Biochemist: The target is the putative regulatory protein Synpcc7942_1027 from Synechococcus elongatus: MAQALLNAGFGNFVAADRLIAIVSPDSAPIRRTVSEARERGQLVDVTCGRRTKAVLIADSGHVILSALQPETIAGRILNSRGDLSGA

The starting binder is a nanobody: QLQLVESGGGLVQAGGSMRLSCAASGTISDYFMGWHRQAPGKQRELVARILGGFIDYDDSVKGRFTISRDNTKNTVYLQMNSLKVEDTAVYYCAAQPKSRLVYNRNEADYWGQGTQVTVSS

In silico complex, binder last:
């Protein structure tokens, strides 16, 4: 089974096929989503102390904090899927 | 549970070469495999890992170290060339199941016992 990996920076990789949303951290609903994930133990911080620029939502309910812009993440996922479509 | 046993460590002069091996107790095809090292007084840190179709090397070893795997022998190798004194460390074989959501740089699910590499000047 081939698995697409997203380079989330700082040597952290995420299973891209398990992401269901890529959103900005700058809204009240998303801040609540992050807070709730932290409370239930499902928050994963891969920012390495940098400012959060994107929030990734996984199919398991995990919420991943990234220091990469949402556009950068989307571009990396599209490039990965382009390779798969060429196969 | 997957068991990992490292071998091939020892003493080597700076500029020399050494090859480490990691024997797994079972099939490794469902795992991402890697090598980490822990120098005296430091935390264990990534050296190299095979993430499916690509290989992630730490910048400090890039061009000098080569990781490879042989799934038919359930073995992982680390070829270390142009060794430096700062490469002195205990080297650990590591494995992460391909089912994980996140693959953090310095974490793994299974670790070997380690093999000492000492590079003398």
């Amino acid at each position: 089974m081939a698995q697409a990996l997203l380079n989330a920076g700082f040597g952290n990789f995420v299973a891209a096929d398990r992401l269901i949303a890529i959103v900005s951290p700058d809204s009240a609903p998303i801040r609540r989503t992050v807070s709730e994930a932290r409370e239930r133990g499902q928050l994963v911080d891969v920012t390495c102390g940098r400012r959060t620029k994107a929030v990734l939502i996984a199919d398991s309910g995990h919420v991943i904090l990234s220091a990469l812009q949402p556009e950068t993440i989307a571009g990396r996922i599209l490039n990965s899927r382009g390779d798969l479509s060429g196969a | 549970q997957l068991q990992l046993v490292e071998s091939g460590g020892g003493l080597v002069q700076a500029g020399g070469s050494m090859r480490l091996s990691c024997a797994a107790s079972g099939t490794i095809s469902d795992y991402f495999m890697g090598w980490h090292r822990q120098a005296p007084g430091k935390q264990r840190e990534l050296v190299a890992r095979i993430l499916g179709g690509f290989i992630d090397y730490d910048d400090s070893v890039k061009g000098r170290f080569t990781i490879s795997r042989d799934n038919t022998k359930n073995t992982v190798y680390l070829q270390m060339n142009s060794l430096k004194v700062e490469d002195t460390a205990v080297y650990y074989c590591a494995a992460q199941p391909k089912s994980r959501l996140v693959y953090n740089r310095n974490e793994a699910d299974y670790w070997g016992q380690g093999t000492q590499v000492t590079v003398s000047s």

How does it sit?

Structural biologist: All the structures and binding effects here come from calculation, not experiment. Numbering runs sequentially along each chain, without an antibody scheme. In the binder's CDR3, Leu101, Tyr103 and Arg105 pair backbone to backbone with target Ala15, Phe13 and Gly11. Side chains from all three binder loops gather around target Leu5 and Phe13.

Biochemist: What does Lys98 to Leu do in the binder's CDR3?

Structural biologist: Lys98 hydrogen-bonds through its backbone to target Gln3. The design is predicted to bind worse than the start. Leucine only grazes Gln3, and binder Tyr103 also loses its bond to that residue, suggesting a shift in the loop.

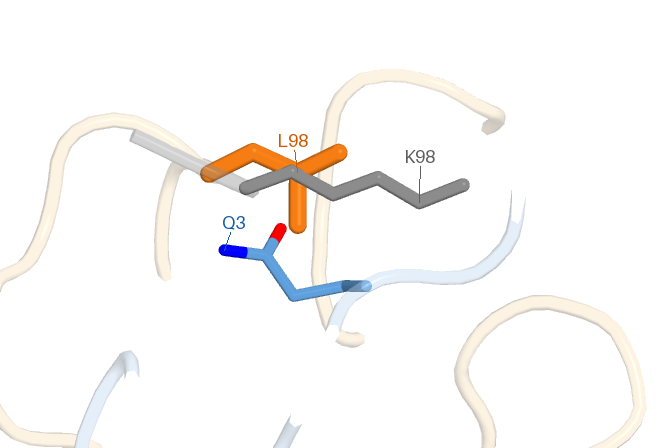
Binder Lys98 to Leu near target Gln3, with the old side chain gray, the new one orange and the target blue. These views use one predicted model apiece and draw its polar contacts as dashes; only those that persist from model to model count as bonds in the text.

Biochemist: And Phe32 to Val, in CDR1?

Structural biologist: Phe32 rests against target Leu5. The calculation disfavors this substitution, so the start remains the current lead. Valine makes no lasting target contact, probably because it is too short.

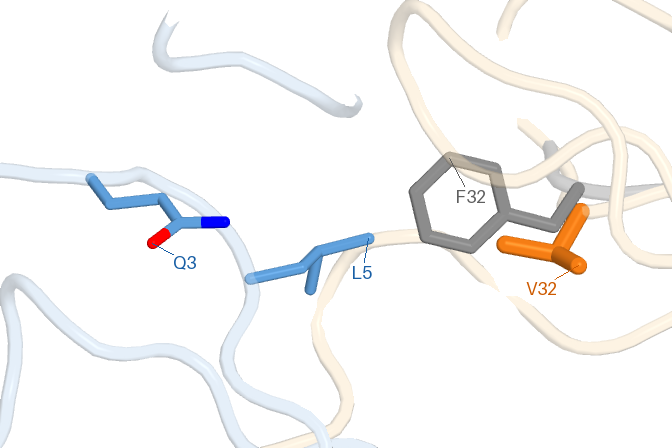
Binder Phe32 to Val, with target Gln3 and Leu5.

Biochemist: What about Ser99 to Asp, in CDR3?

Structural biologist: The serine's backbone bonds to target Arg18. Aspartate is slightly favored, and this design becomes the current lead. It only brushes target Gln3 and Arg18, while binder Arg100 gains a backbone bond to Gln3. A negative charge might suit the nearby Arg18, but no salt bridge appears.

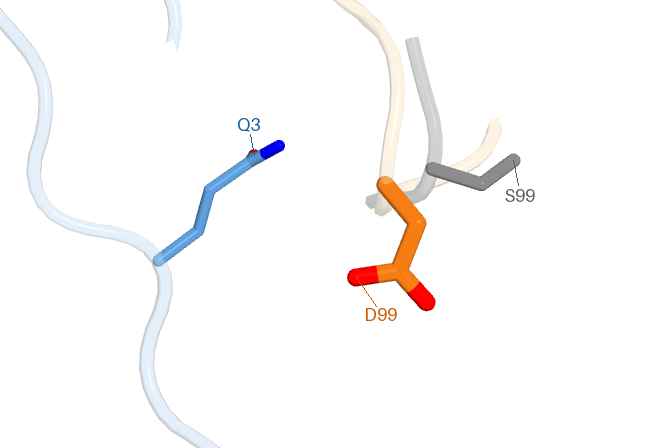
Binder Ser99 to Asp, with target Gln3.

Biochemist: How does Leu101 to Pro fare?

Structural biologist: Besides pairing with target Ala15, Leu101 nestles among target Arg18, Ala58, His62 and Ile64. Predicted binding is far worse. Proline keeps most of those contacts but misses Ile64, and binder Tyr103 and Asn104 lose hydrogen bonds. Its short, rigid ring may both underfill the pocket and distort the loop.

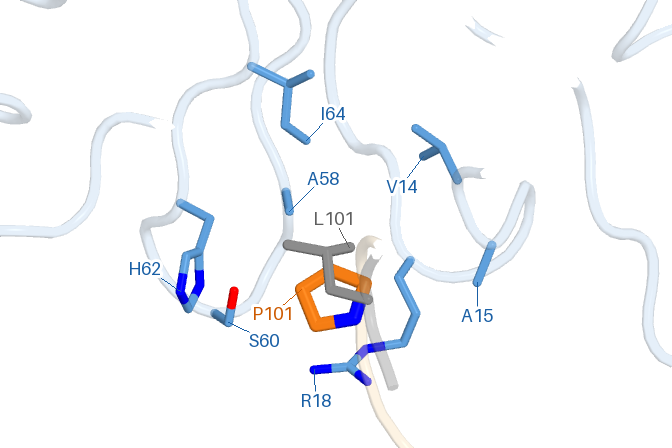
Binder Leu101 to Pro, with target residues including Ala15, Arg18, Ala58, His62 and Ile64.

Biochemist: What about Gly52 to Ser in CDR2 together with Asn104 to Tyr in CDR3?

Structural biologist: Gly52 has no stable target contact, and Asn104 hydrogen-bonds to target Asn12. The pair is predicted to bind better and joins Asp99 in the current lead. Ser52 has no stable contact here either, whereas Tyr104 lies against target Val44 and Val46. Covering those nonpolar side chains could help, but neither substitution can be credited alone.

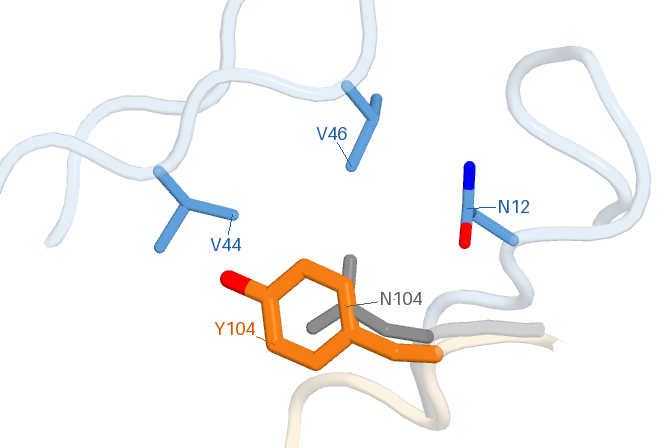
Binder Asn104 to Tyr, with target Asn12, Val44 and Val46.

Biochemist: And then Tyr104 to Pro?

Structural biologist: That removes the ring from the two target valines. Predicted binding is about the same, and the current lead keeps tyrosine. Proline merely skims target Gly11 and Asn12, while binder Leu51 and Ser52 gain contact with target Leu5. Covering the valines therefore seems dispensable, or the other contacts compensate.

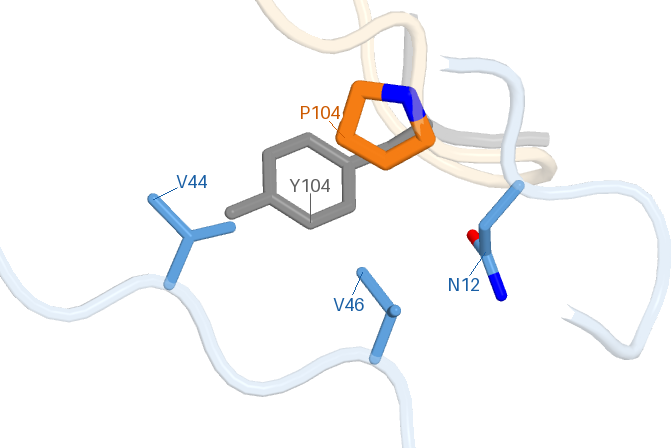
Binder Tyr104 to Pro, with target Asn12, Val44 and Val46.

Biochemist: What happens with Leu101 to Val plus Arg105 to Tyr?

Structural biologist: Leu101 occupies its pocket, while Arg105 touches target Gly11 and bonds through its backbone to target Asn12. This design is disfavored by the calculation. Tyr105 preserves both contacts, but Val101 retains only the Ala15 backbone bond. Lost pocket packing is a plausible cause, though the tyrosine may contribute.

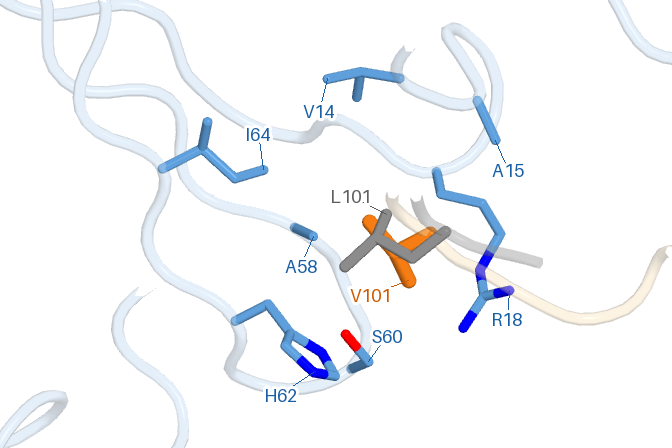
Binder Leu101 to Val, with target residues including Ala15, Arg18, Ala58, His62 and Ile64.

Biochemist: In CDR2, what about Arg49 to Phe?

Structural biologist: Arg49 hydrogen-bonds to the backbone of target Gly11 and leans on target Phe13. The design is predicted to bind far worse. Phenylalanine still meets Phe13, but its ring cannot supply that hydrogen bond, which probably matters. Binder Phe54 also slips off Phe13.

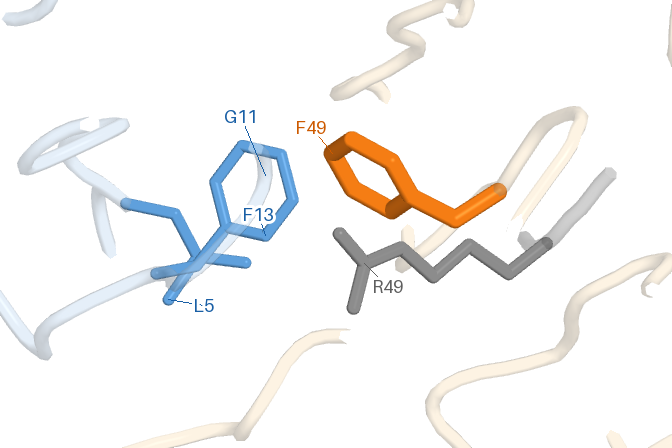
Binder Arg49 to Phe, with target Leu5, Gly11 and Phe13.

Biochemist: And Arg49 to Trp?

Structural biologist: Starting from the same arginine contacts, predicted binding is worse than for the current lead, so arginine stays. Tryptophan also touches target Phe13 without bonding to Gly11. Aromatic packing apparently cannot replace arginine's long reach to the backbone.

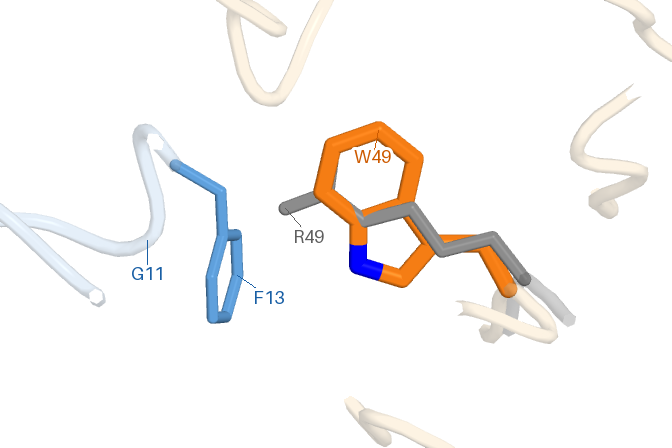
Binder Arg49 to Trp, with target Gly11 and Phe13.

Biochemist: Back in CDR3, what does Arg100 to Leu do?

Structural biologist: Arg100 only grazes target Ala15 and Arg18. The calculation favors leucine, which enters the current lead. It too hardly meets the target, but binder Leu51 now contacts target Leu5 and Phe13, and binder Ser52 bonds to the backbone of target Gln3. The benefit may be indirect, or may reflect less positive charge near Arg18.

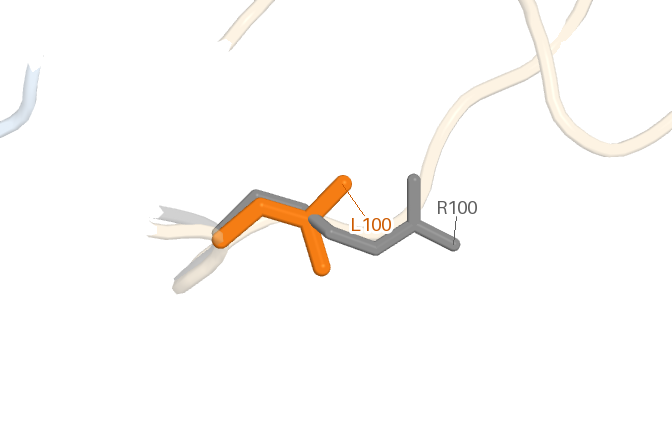
Binder Arg100 to Leu, with no target residue close enough to draw.

Biochemist: How about Arg105 to Phe?

Structural biologist: In the current lead, Arg105 makes a backbone bond to target Asn12. This substitution is strongly disfavored by the calculation. That bond survives, so local contacts do not explain the result. Farther away, binder Leu51 loses its packing and Ser52 its hydrogen bond, hinting at a change in seating.

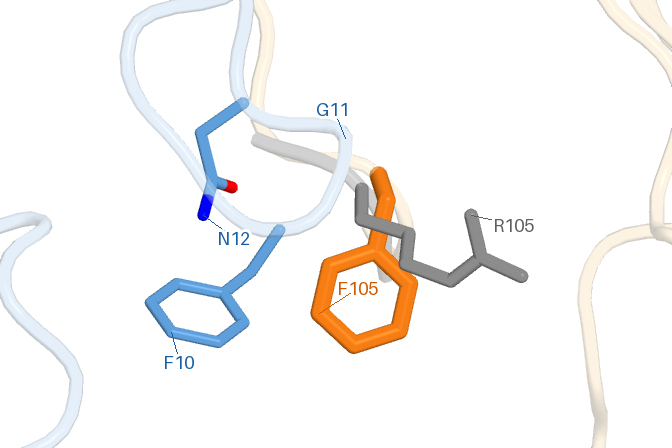
Binder Arg105 to Phe, with target Phe10, Gly11 and Asn12.

Biochemist: What about Phe54 to Trp, in CDR2?

Structural biologist: Phe54 lies against target Leu5 and Phe13. The prediction is essentially unchanged, and phenylalanine stays. Tryptophan contacts only Phe13, so the larger ring seems to add nothing useful.

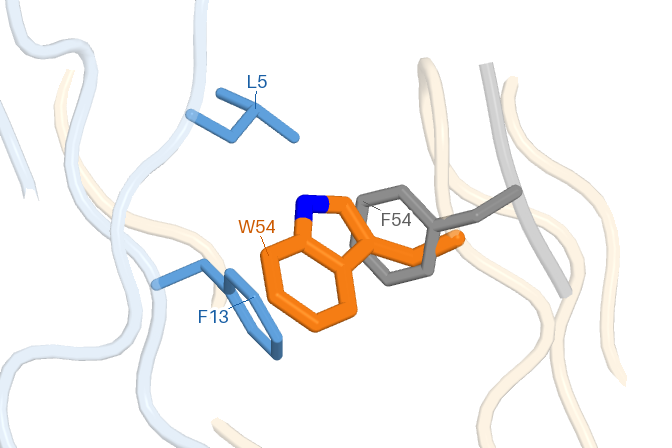
Binder Phe54 to Trp, with target Leu5 and Phe13.

Biochemist: And Val102 to Ile, in CDR3?

Structural biologist: Val102 touches target Val44. The calculation has no real preference, leaving the current lead in place. Isoleucine makes the same contact, its extra carbon apparently finding no new partner.

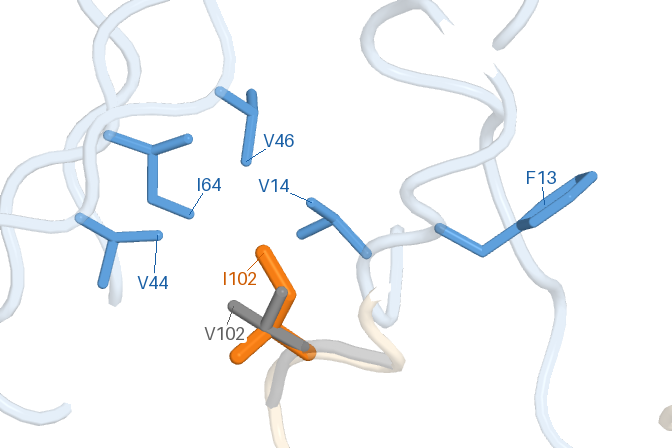
Binder Val102 to Ile, with target Phe13, Val14, Val44, Val46 and Ile64.

Biochemist: What does Tyr103 to Lys do?

Structural biologist: Tyr103 hydrogen-bonds to target Gln3, rests on Leu5 and pairs with the Phe13 backbone. With lysine, the design is predicted to bind far worse. Of those contacts only the backbone pairing remains, and binder Ser52 loses its Gln3 bond and Leu5 contact. Tyrosine probably suits this spot by offering both a broad ring and a polar tip.

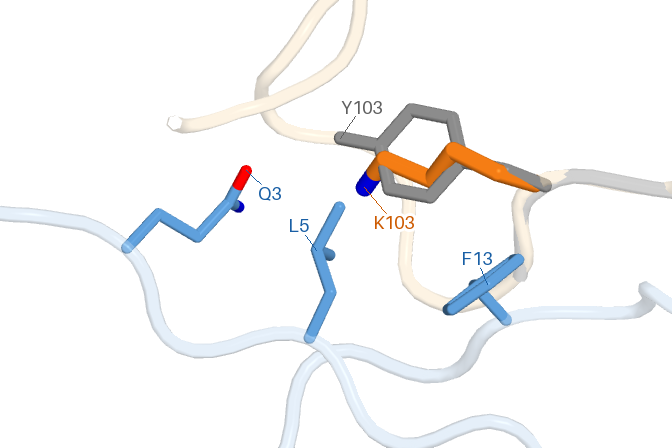
Binder Tyr103 to Lys, with target Gln3, Leu5 and Phe13.

Biochemist: Which design comes out best overall?

Structural biologist: The one carrying Gly52 to Ser, Ser99 to Asp, Arg100 to Leu and Asn104 to Tyr. It is predicted to bind far better than the start, with a confidently modelled interface: QLQLVESGGGLVQAGGSMRLSCAASGTISDYFMGWHRQAPGKQRELVARILSGFIDYDDSVKGRFTISRDNTKNTVYLQMNSLKVEDTAVYYCAAQPKDLLVYYRNEADYWGQGTQVTVSS

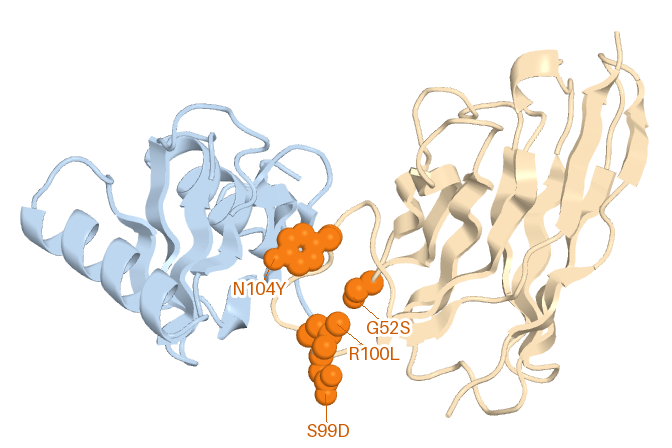
The final complex, with the target pale blue, the binder pale orange and side chains that differ from the start as orange spheres.

Biochemist: So what does this target want from a binder?

Structural biologist: The predictions favor a CDR3 that pairs with the target's backbone at Phe13 and Ala15. On the binder, they favor leucine at 101 to fill the pocket by target His62 and Ile64, tyrosine at 103 for target Gln3 and Leu5, and arginine at 49 to reach target Gly11. Binder Phe32, Leu51 and Phe54 provide nonpolar cover for the patch formed by target Leu5 and Phe13.

Less directly, they prefer binder Leu100, Arg105 and, slightly, Asp99. Ser52 and Tyr104 are favored as a pair, while Trp54, Ile102 and Pro104 are tolerated without gain. They argue against shorter side chains at binder positions 32 and 101, aromatics at 49 and 105, leucine at 98 and lysine at 103.